The target is a DUF1642 domain-containing protein from the bacterial family Erysipelotrichaceae, and the sequence used here may represent just one domain of it. Its binding site is mostly helical, with acidic side chains interspersed among aromatic and aliphatic ones.

Target sequence: MEKKTLNKLLENALKTDCIQIIYELLKLNPEGEELINDWYEKNDQKRKEEAQDAEFINLWDERILPTVMAFNEYGGGDYREEDDAIFLLWELSKMGKEKNISWNARKMVMDSMMEQYAIGNSGFEDMLYEIASGFCDTEEEIVYFEEL

Starting sequence of the 94-residue minibinder: RRRRFFFLSRRERRRRDHFLRLIFRALNYLFRYRRERRSGSFRRSDIERTRELIEFYIERIERKLRSIGGLSDEIKFMAREILRGLRAGLRELD

The binder meets the site with two helices. The first runs past target Tyr79, Glu82, Asp83 and the stretch from Gly123 to Asp126, while the second faces target Asp84, Ile86, Phe87, Trp90, Met127 and Glu130. Each candidate mutates the parent, meaning the best binder so far, and is compared with it. All structures and effects described here are predictions from modelling, and none has been tested by experiment.

Arg25His alters a first-helix arginine that packs against target Glu82 and Ile86, forms a salt bridge with Glu82 and hydrogen-bonds to the backbone of Gly123. When it comes to this mutation, predicted binding gets worse. No reliable pose emerges, but histidine, shorter and mostly neutral, seems ill suited to spanning those partners. The parent stands.

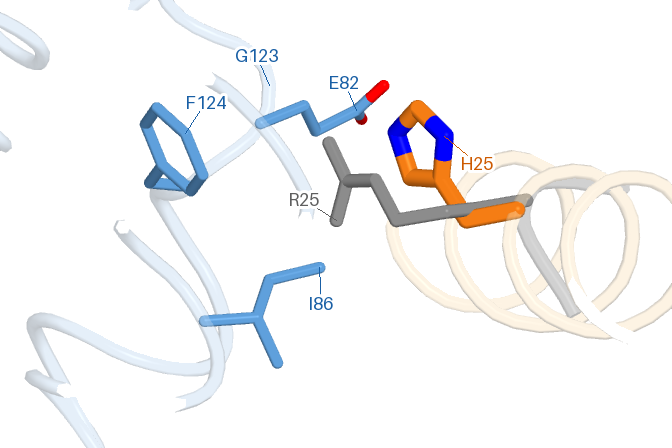
Arg25His beside target Glu82, Ile86, Gly123 and Phe124, with the old side chain gray, the new one orange and target residues blue. Dashes in these pictures mark polar contacts in a single prediction; the discussion ignores those that don't recur across predictions.

Arg49Val removes a second-helix side chain that pairs with target Asp84 and rests against Phe87. If it were made, binding would be expected to remain almost untouched. Valine keeps the Phe87 contact, and binder Arg14 and His18 reach target Tyr129. The lost salt bridge may be dispensable or offset by these gains, and the mutation is not retained.

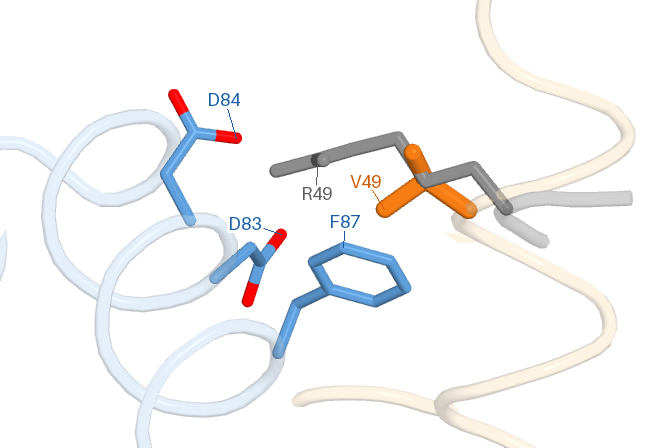
Arg49Val with target Asp83, Asp84 and Phe87.

Arg34Gln changes a first-helix residue that has no steady contact with the target. Bearing this substitution, the binder is predicted to bind far more strongly, and it becomes the parent. Glutamine makes no steady contact either, but binder Arg14 now packs against and hydrogen-bonds to target Tyr129, and His18 hydrogen-bonds to target Tyr117. Binder Arg25 and Glu52 lose their salt bridges to target Glu82 and Lys94, and Glu52 is no longer near the like charge of target Glu91. The effect appears indirect, perhaps because removing a charge from an arginine-crowded helix lets it settle differently.

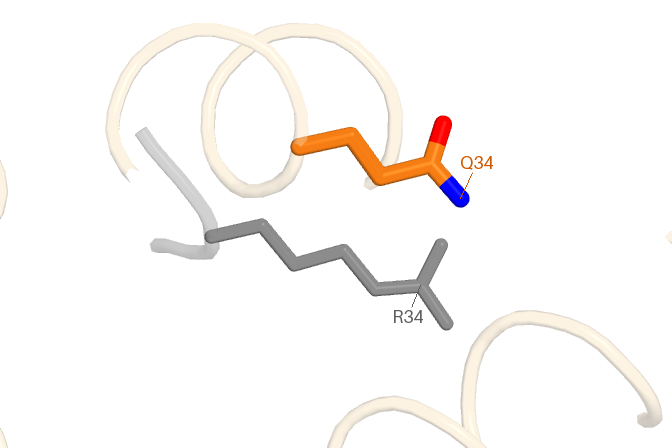
Arg34Gln, with no target residue near enough to be drawn.

Arg63Ser replaces a second-helix arginine that forms a salt bridge with target Glu130. The mutation is predicted to improve binding, and it is carried forward. Serine has no lasting contact with the target, so the contacts do not account for the gain. With binder Arg60 and Lys64 close by, a third positive charge at Glu130 may be redundant.

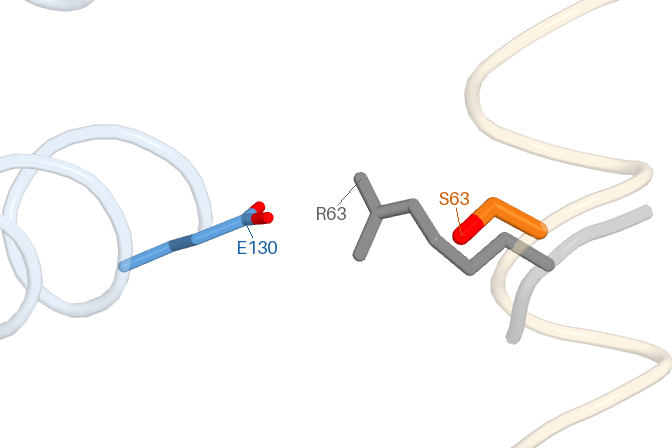
Arg63Ser with target Glu130.

Glu52His changes a second-helix residue lying against target Phe87. Here, predicted binding gets worse, and the parent is kept. Histidine touches the same ring and finds no further partner, which leaves the decline unexplained.

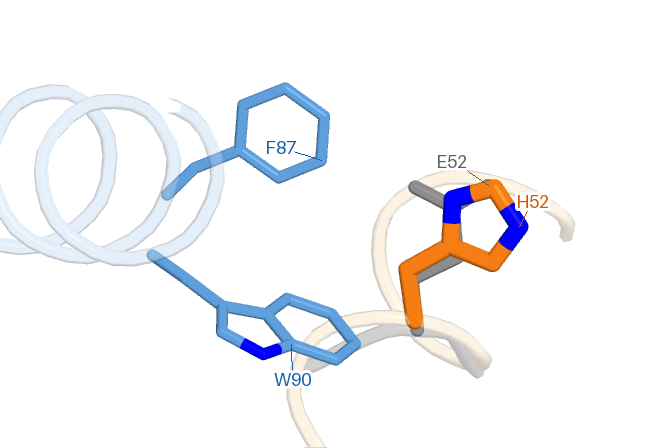
Glu52His with target Phe87 and Trp90.

Arg11Ala shortens a first-helix residue with no steady target contact. If this change were made, the model predicts that binding would be severely compromised. Alanine packs against target Glu146, binder Arg15 pairs with that glutamate, and binder Leu22 and Tyr29 add contacts. However, binder Arg21 leaves target Gly123 and Glu125, and Arg14 loses its hydrogen bond to target Tyr129. The helix seems to shift into a less favorable position, and Arg11 stays.

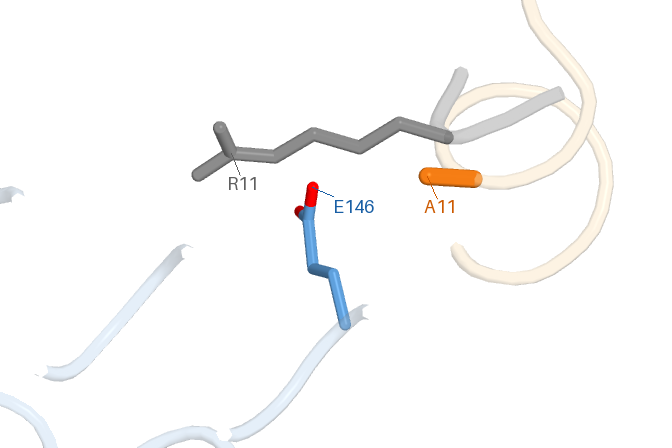
Arg11Ala near target Glu146, with the old binder laid onto the new pose.

Arg21Lys exchanges a first-helix arginine that lies along target Gly123, Glu125 and Asp126 and forms a salt bridge with Glu125. Bearing the lysine, the binder is expected to bind far less strongly, and the candidate is dropped. Its pose is uncertain. Since the charge is preserved, the broad, flat guanidinium group of arginine may be what this stretch of the target needs.

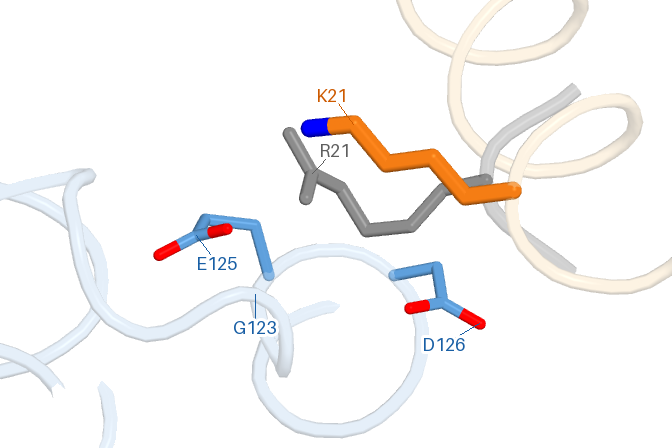
Arg21Lys laid onto the parent's pose, with target Gly123, Glu125 and Asp126.

His18Asn alters a first-helix residue that hydrogen-bonds to target Tyr117 and packs among Tyr117, Glu125, Asp126 and Tyr129. The mutation greatly impairs modelled binding, and it is set aside. Asparagine touches only Asp126, while binder Arg14, Arg21 and Arg25 each lose a contact. A small amide apparently cannot fill the space of the ring, and the loosening spreads along the helix.

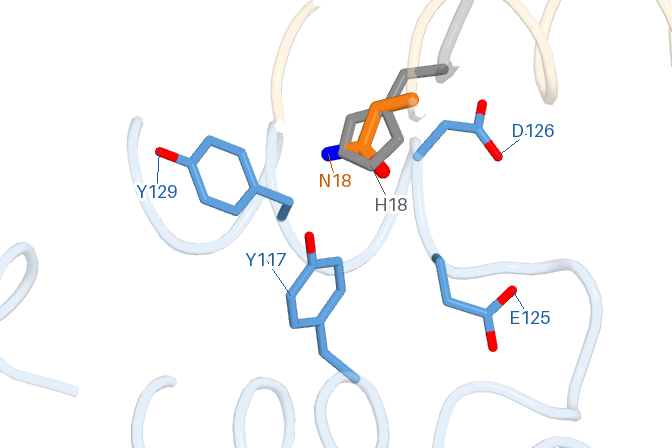
His18Asn with target Tyr117, Glu125, Asp126 and Tyr129.

Arg60Lys replaces a second-helix arginine that rests on target Trp90 and pairs with Glu130. With this exchange, predicted binding gets much worse, so Arg60 remains. Lysine keeps the salt bridge but leaves the tryptophan. Although contacts appear elsewhere, binder Arg14 and His18 lose their hydrogen bonds to the target tyrosines. Arginine probably suits this position because it can lie against a ring while still reaching a carboxylate.

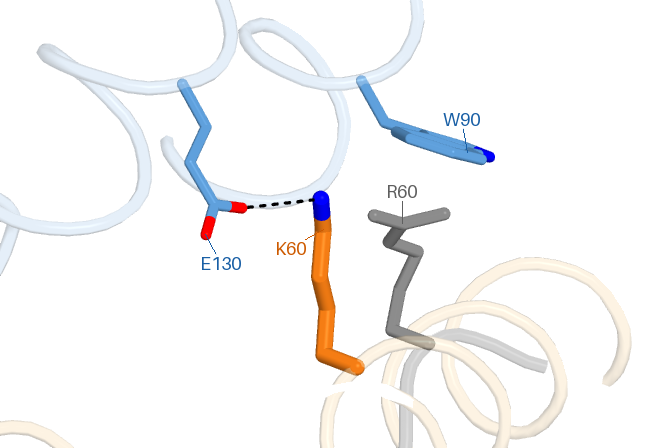
Arg60Lys with target Trp90 and Glu130.

His18Phe + Arg49Asp changes both the histidine bonded to target Tyr117 and the arginine paired with target Asp84. If both mutations were made, binding would be expected to suffer badly. The model gives no dependable pose, and the parent stands. Phenylalanine cannot supply the hydrogen bond and aspartate could repel Asp84, but this candidate alone cannot apportion the loss.

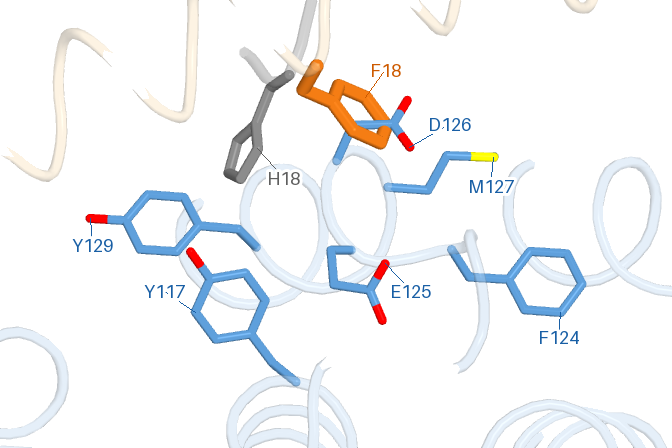
His18Phe in the double mutant, laid onto the parent's pose, with target residues including Tyr117, Glu125, Asp126 and Tyr129.

Phe56Tyr adds a hydroxyl to the second-helix ring that packs against target Ile86, Trp90 and Met127. Bearing this substitution, the binder is predicted to bind with about the same strength. Tyrosine keeps all three contacts, binder Arg49 touches target Phe87, and binder Arg43 comes near the like charge of target Arg80. The hydroxyl seems tolerated without being useful, and phenylalanine is retained.

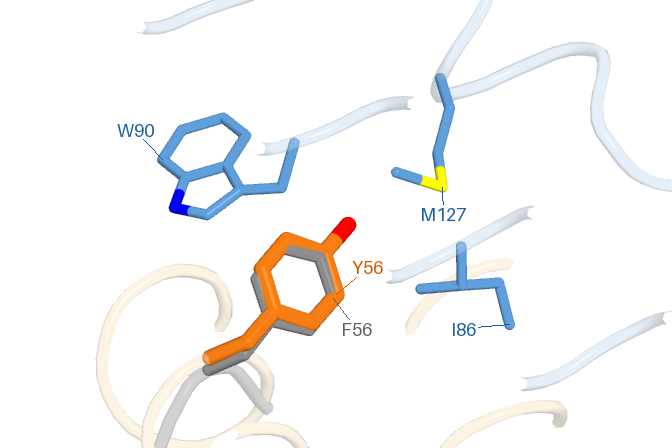
Phe56Tyr with target Ile86, Trp90 and Met127.

Glu36Arg reverses the charge of a first-helix residue that only grazes target Arg80. It is predicted to impair binding severely and is not adopted. The new arginine has no steady target contact, and binder His18 loses its hydrogen bond to target Tyr117. Repulsion from Arg80, or from the binder's own many arginines, could be responsible.

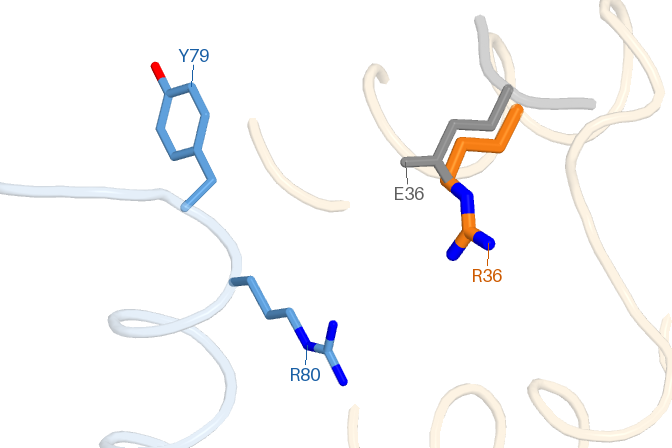
Glu36Arg with target Tyr79 and Arg80.

His18Phe, now on its own, replaces the ring that sits between target Tyr117 and Tyr129 and hydrogen-bonds to the former. When it comes to this single mutation, predicted binding gets worse, and histidine stays. Phenylalanine packs against target Tyr117, Asp126, Tyr129 and Glu130 but makes no hydrogen bond. Binder Asp46 gains a salt bridge to target Arg80, while Arg21 slips off target Gly123. The decline is milder than with asparagine, suggesting that ring packing supplies part of what histidine offers and its polar nitrogen adds more.

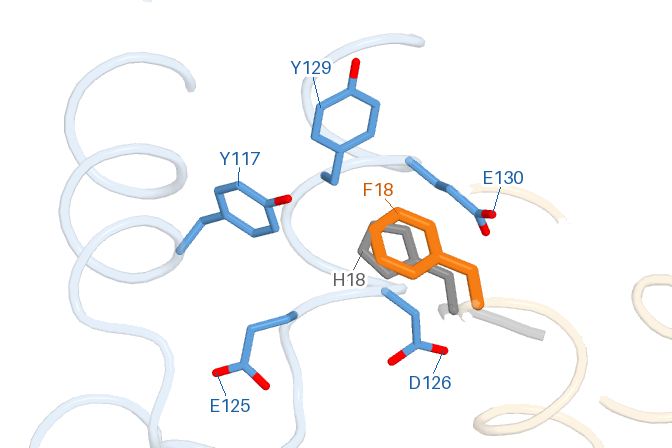
His18Phe with target Tyr117, Glu125, Asp126, Tyr129 and Glu130.

Arg49Gln + Arg60Leu removes two second-helix charges, one paired with target Asp84 and the other with Glu130 beside Trp90. If these changes were made together, the prediction is that binding would be greatly compromised, so neither is kept from this candidate. Glutamine hydrogen-bonds to Asp84 and touches Phe87, whereas leucine only brushes Glu130, and first-helix contacts rearrange. The earlier lysine result makes position 60 the likelier cause, although the two mutations are not separated here.

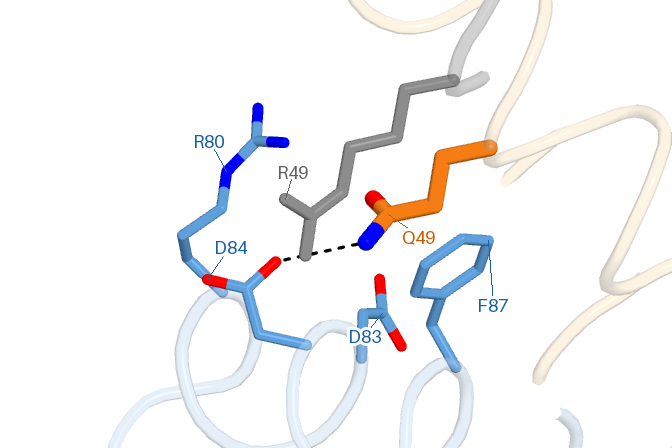
Arg49Gln in the double mutant, with target Arg80, Asp83, Asp84 and Phe87.

Arg49Gln + Glu52Phe changes the arginine paired with target Asp84 and the glutamate lying against Phe87. Bearing both substitutions, the binder is predicted to bind more strongly, and it becomes the parent. Gln49 hydrogen-bonds to Asp84, Phe52 packs against both Phe87 and Trp90, and binder Arg25 regains contact with target Glu82. Wider aromatic packing is a plausible reason, but the gain belongs to the pair.

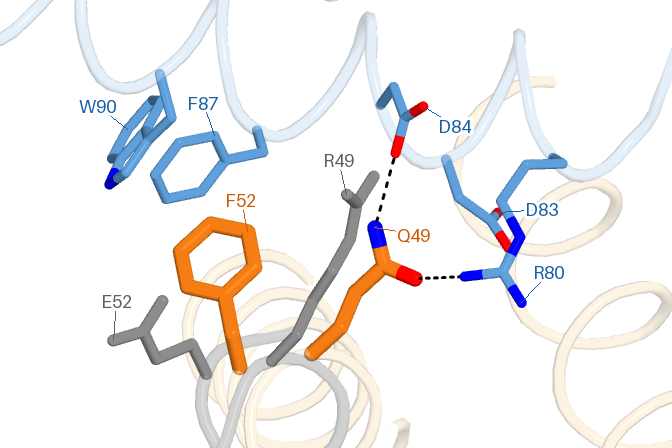
Arg49Gln + Glu52Phe with target Arg80, Asp83, Asp84, Phe87 and Trp90.

Phe56Val trims the side chain that spans target Ile86, Trp90 and Met127. The mutation sharply impairs computed binding, and it is discarded. Valine reaches only Trp90, and binder Arg25 and Leu53 lose contact with target Glu82 and Asp83, respectively. Given that tyrosine is tolerated, this hydrophobic patch appears to need the bulk of a ring.

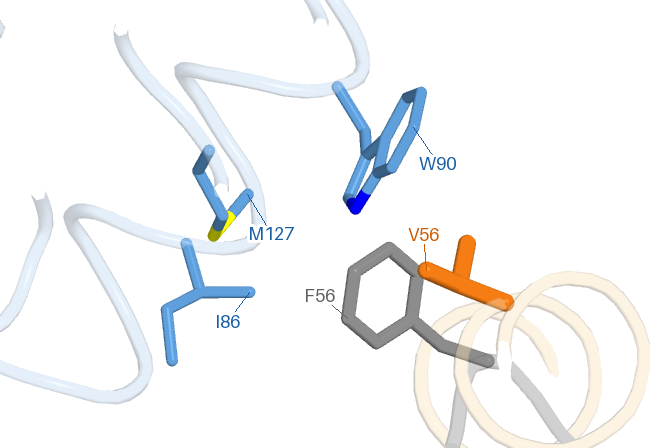
Phe56Val with target Ile86, Trp90 and Met127.

His18Pro replaces the histidine that, in this parent, packs against target Tyr117, Asp126 and Tyr129 and hydrogen-bonds to Tyr117. With proline here, predicted binding gets far worse, and the parent is unchanged. No trustworthy pose is found. Proline lacks the aromatic ring and its polar nitrogens, and it may also distort the helix.

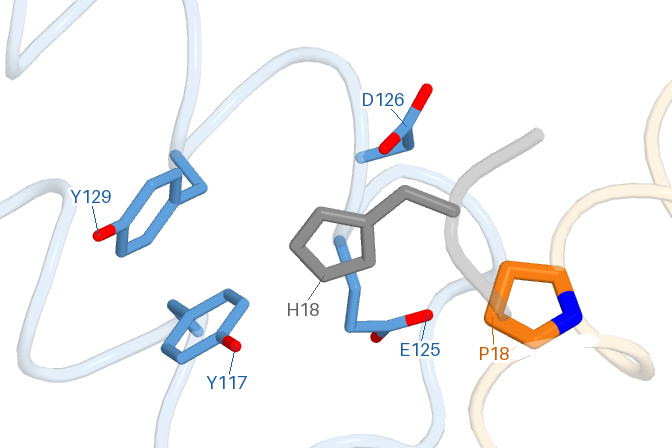
His18Pro with target Tyr117, Glu125, Asp126 and Tyr129.

Phe52His changes the ring that contacts target Phe87 and Trp90. If this mutation were made, binding would be expected to weaken greatly, so Phe52 stays. Histidine keeps only Phe87, and binder Leu53 picks up that ring too, while Arg25 leaves target Glu82. The smaller, more polar ring seems unable to bridge the two aromatics, which supports a role for Phe52 in the earlier paired gain.

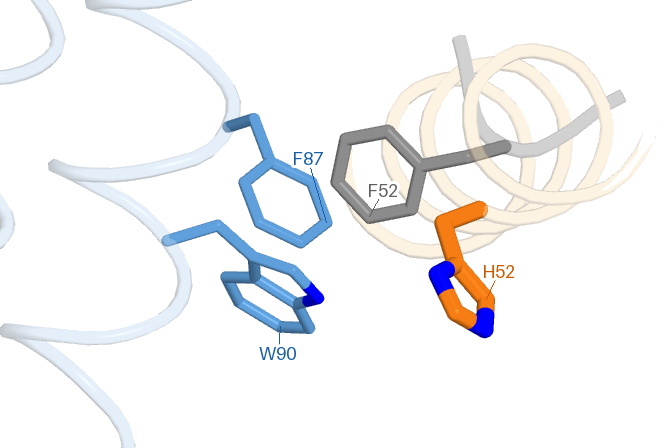
Phe52His with target Phe87 and Trp90.

The best design overall carries Arg34Gln + Arg49Gln + Glu52Phe + Arg63Ser. It is predicted to bind far better than the starting binder, and its interface is modelled with confidence.

Final sequence: RRRRFFFLSRRERRRRDHFLRLIFRALNYLFRYQRERRSGSFRRSDIEQTRFLIEFYIERIESKLRSIGGLSDEIKFMAREILRGLRAGLRELD

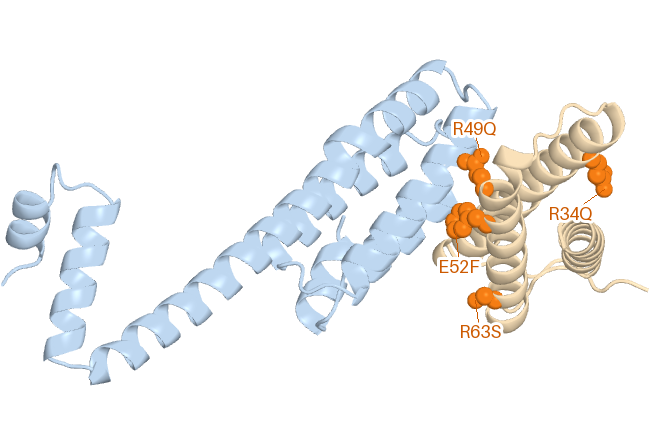
The final complex, with the target pale blue, the binder pale orange and the side chains that differ from the start shown as orange spheres.

For this target, the predictions favor a binder that combines aromatic packing with well-placed arginines. On the first helix, they favor histidine at position 18, packed between target Tyr117 and Tyr129 and hydrogen-bonded to Tyr117, with Arg14 also engaging Tyr129. Binder Arg21 and Arg25 serve the acidic stretch around target Gly123, Glu125 and Asp126. On the second helix, they favor phenylalanine at 52 against target Phe87 and Trp90, phenylalanine or tyrosine at 56 over target Ile86, Trp90 and Met127, and arginine at 60 linking Trp90 with Glu130.

Positive charge is not needed everywhere, since the best model has neutral polar residues at binder positions 34, 49 and 63. The predictions argue against lysine in place of Arg21 or Arg60, histidine at 25 or 52, valine at 56, and asparagine, phenylalanine or proline at 18. They also disfavor alanine at 11 and arginine at 36, positions that matter in the models despite having little direct contact with the target.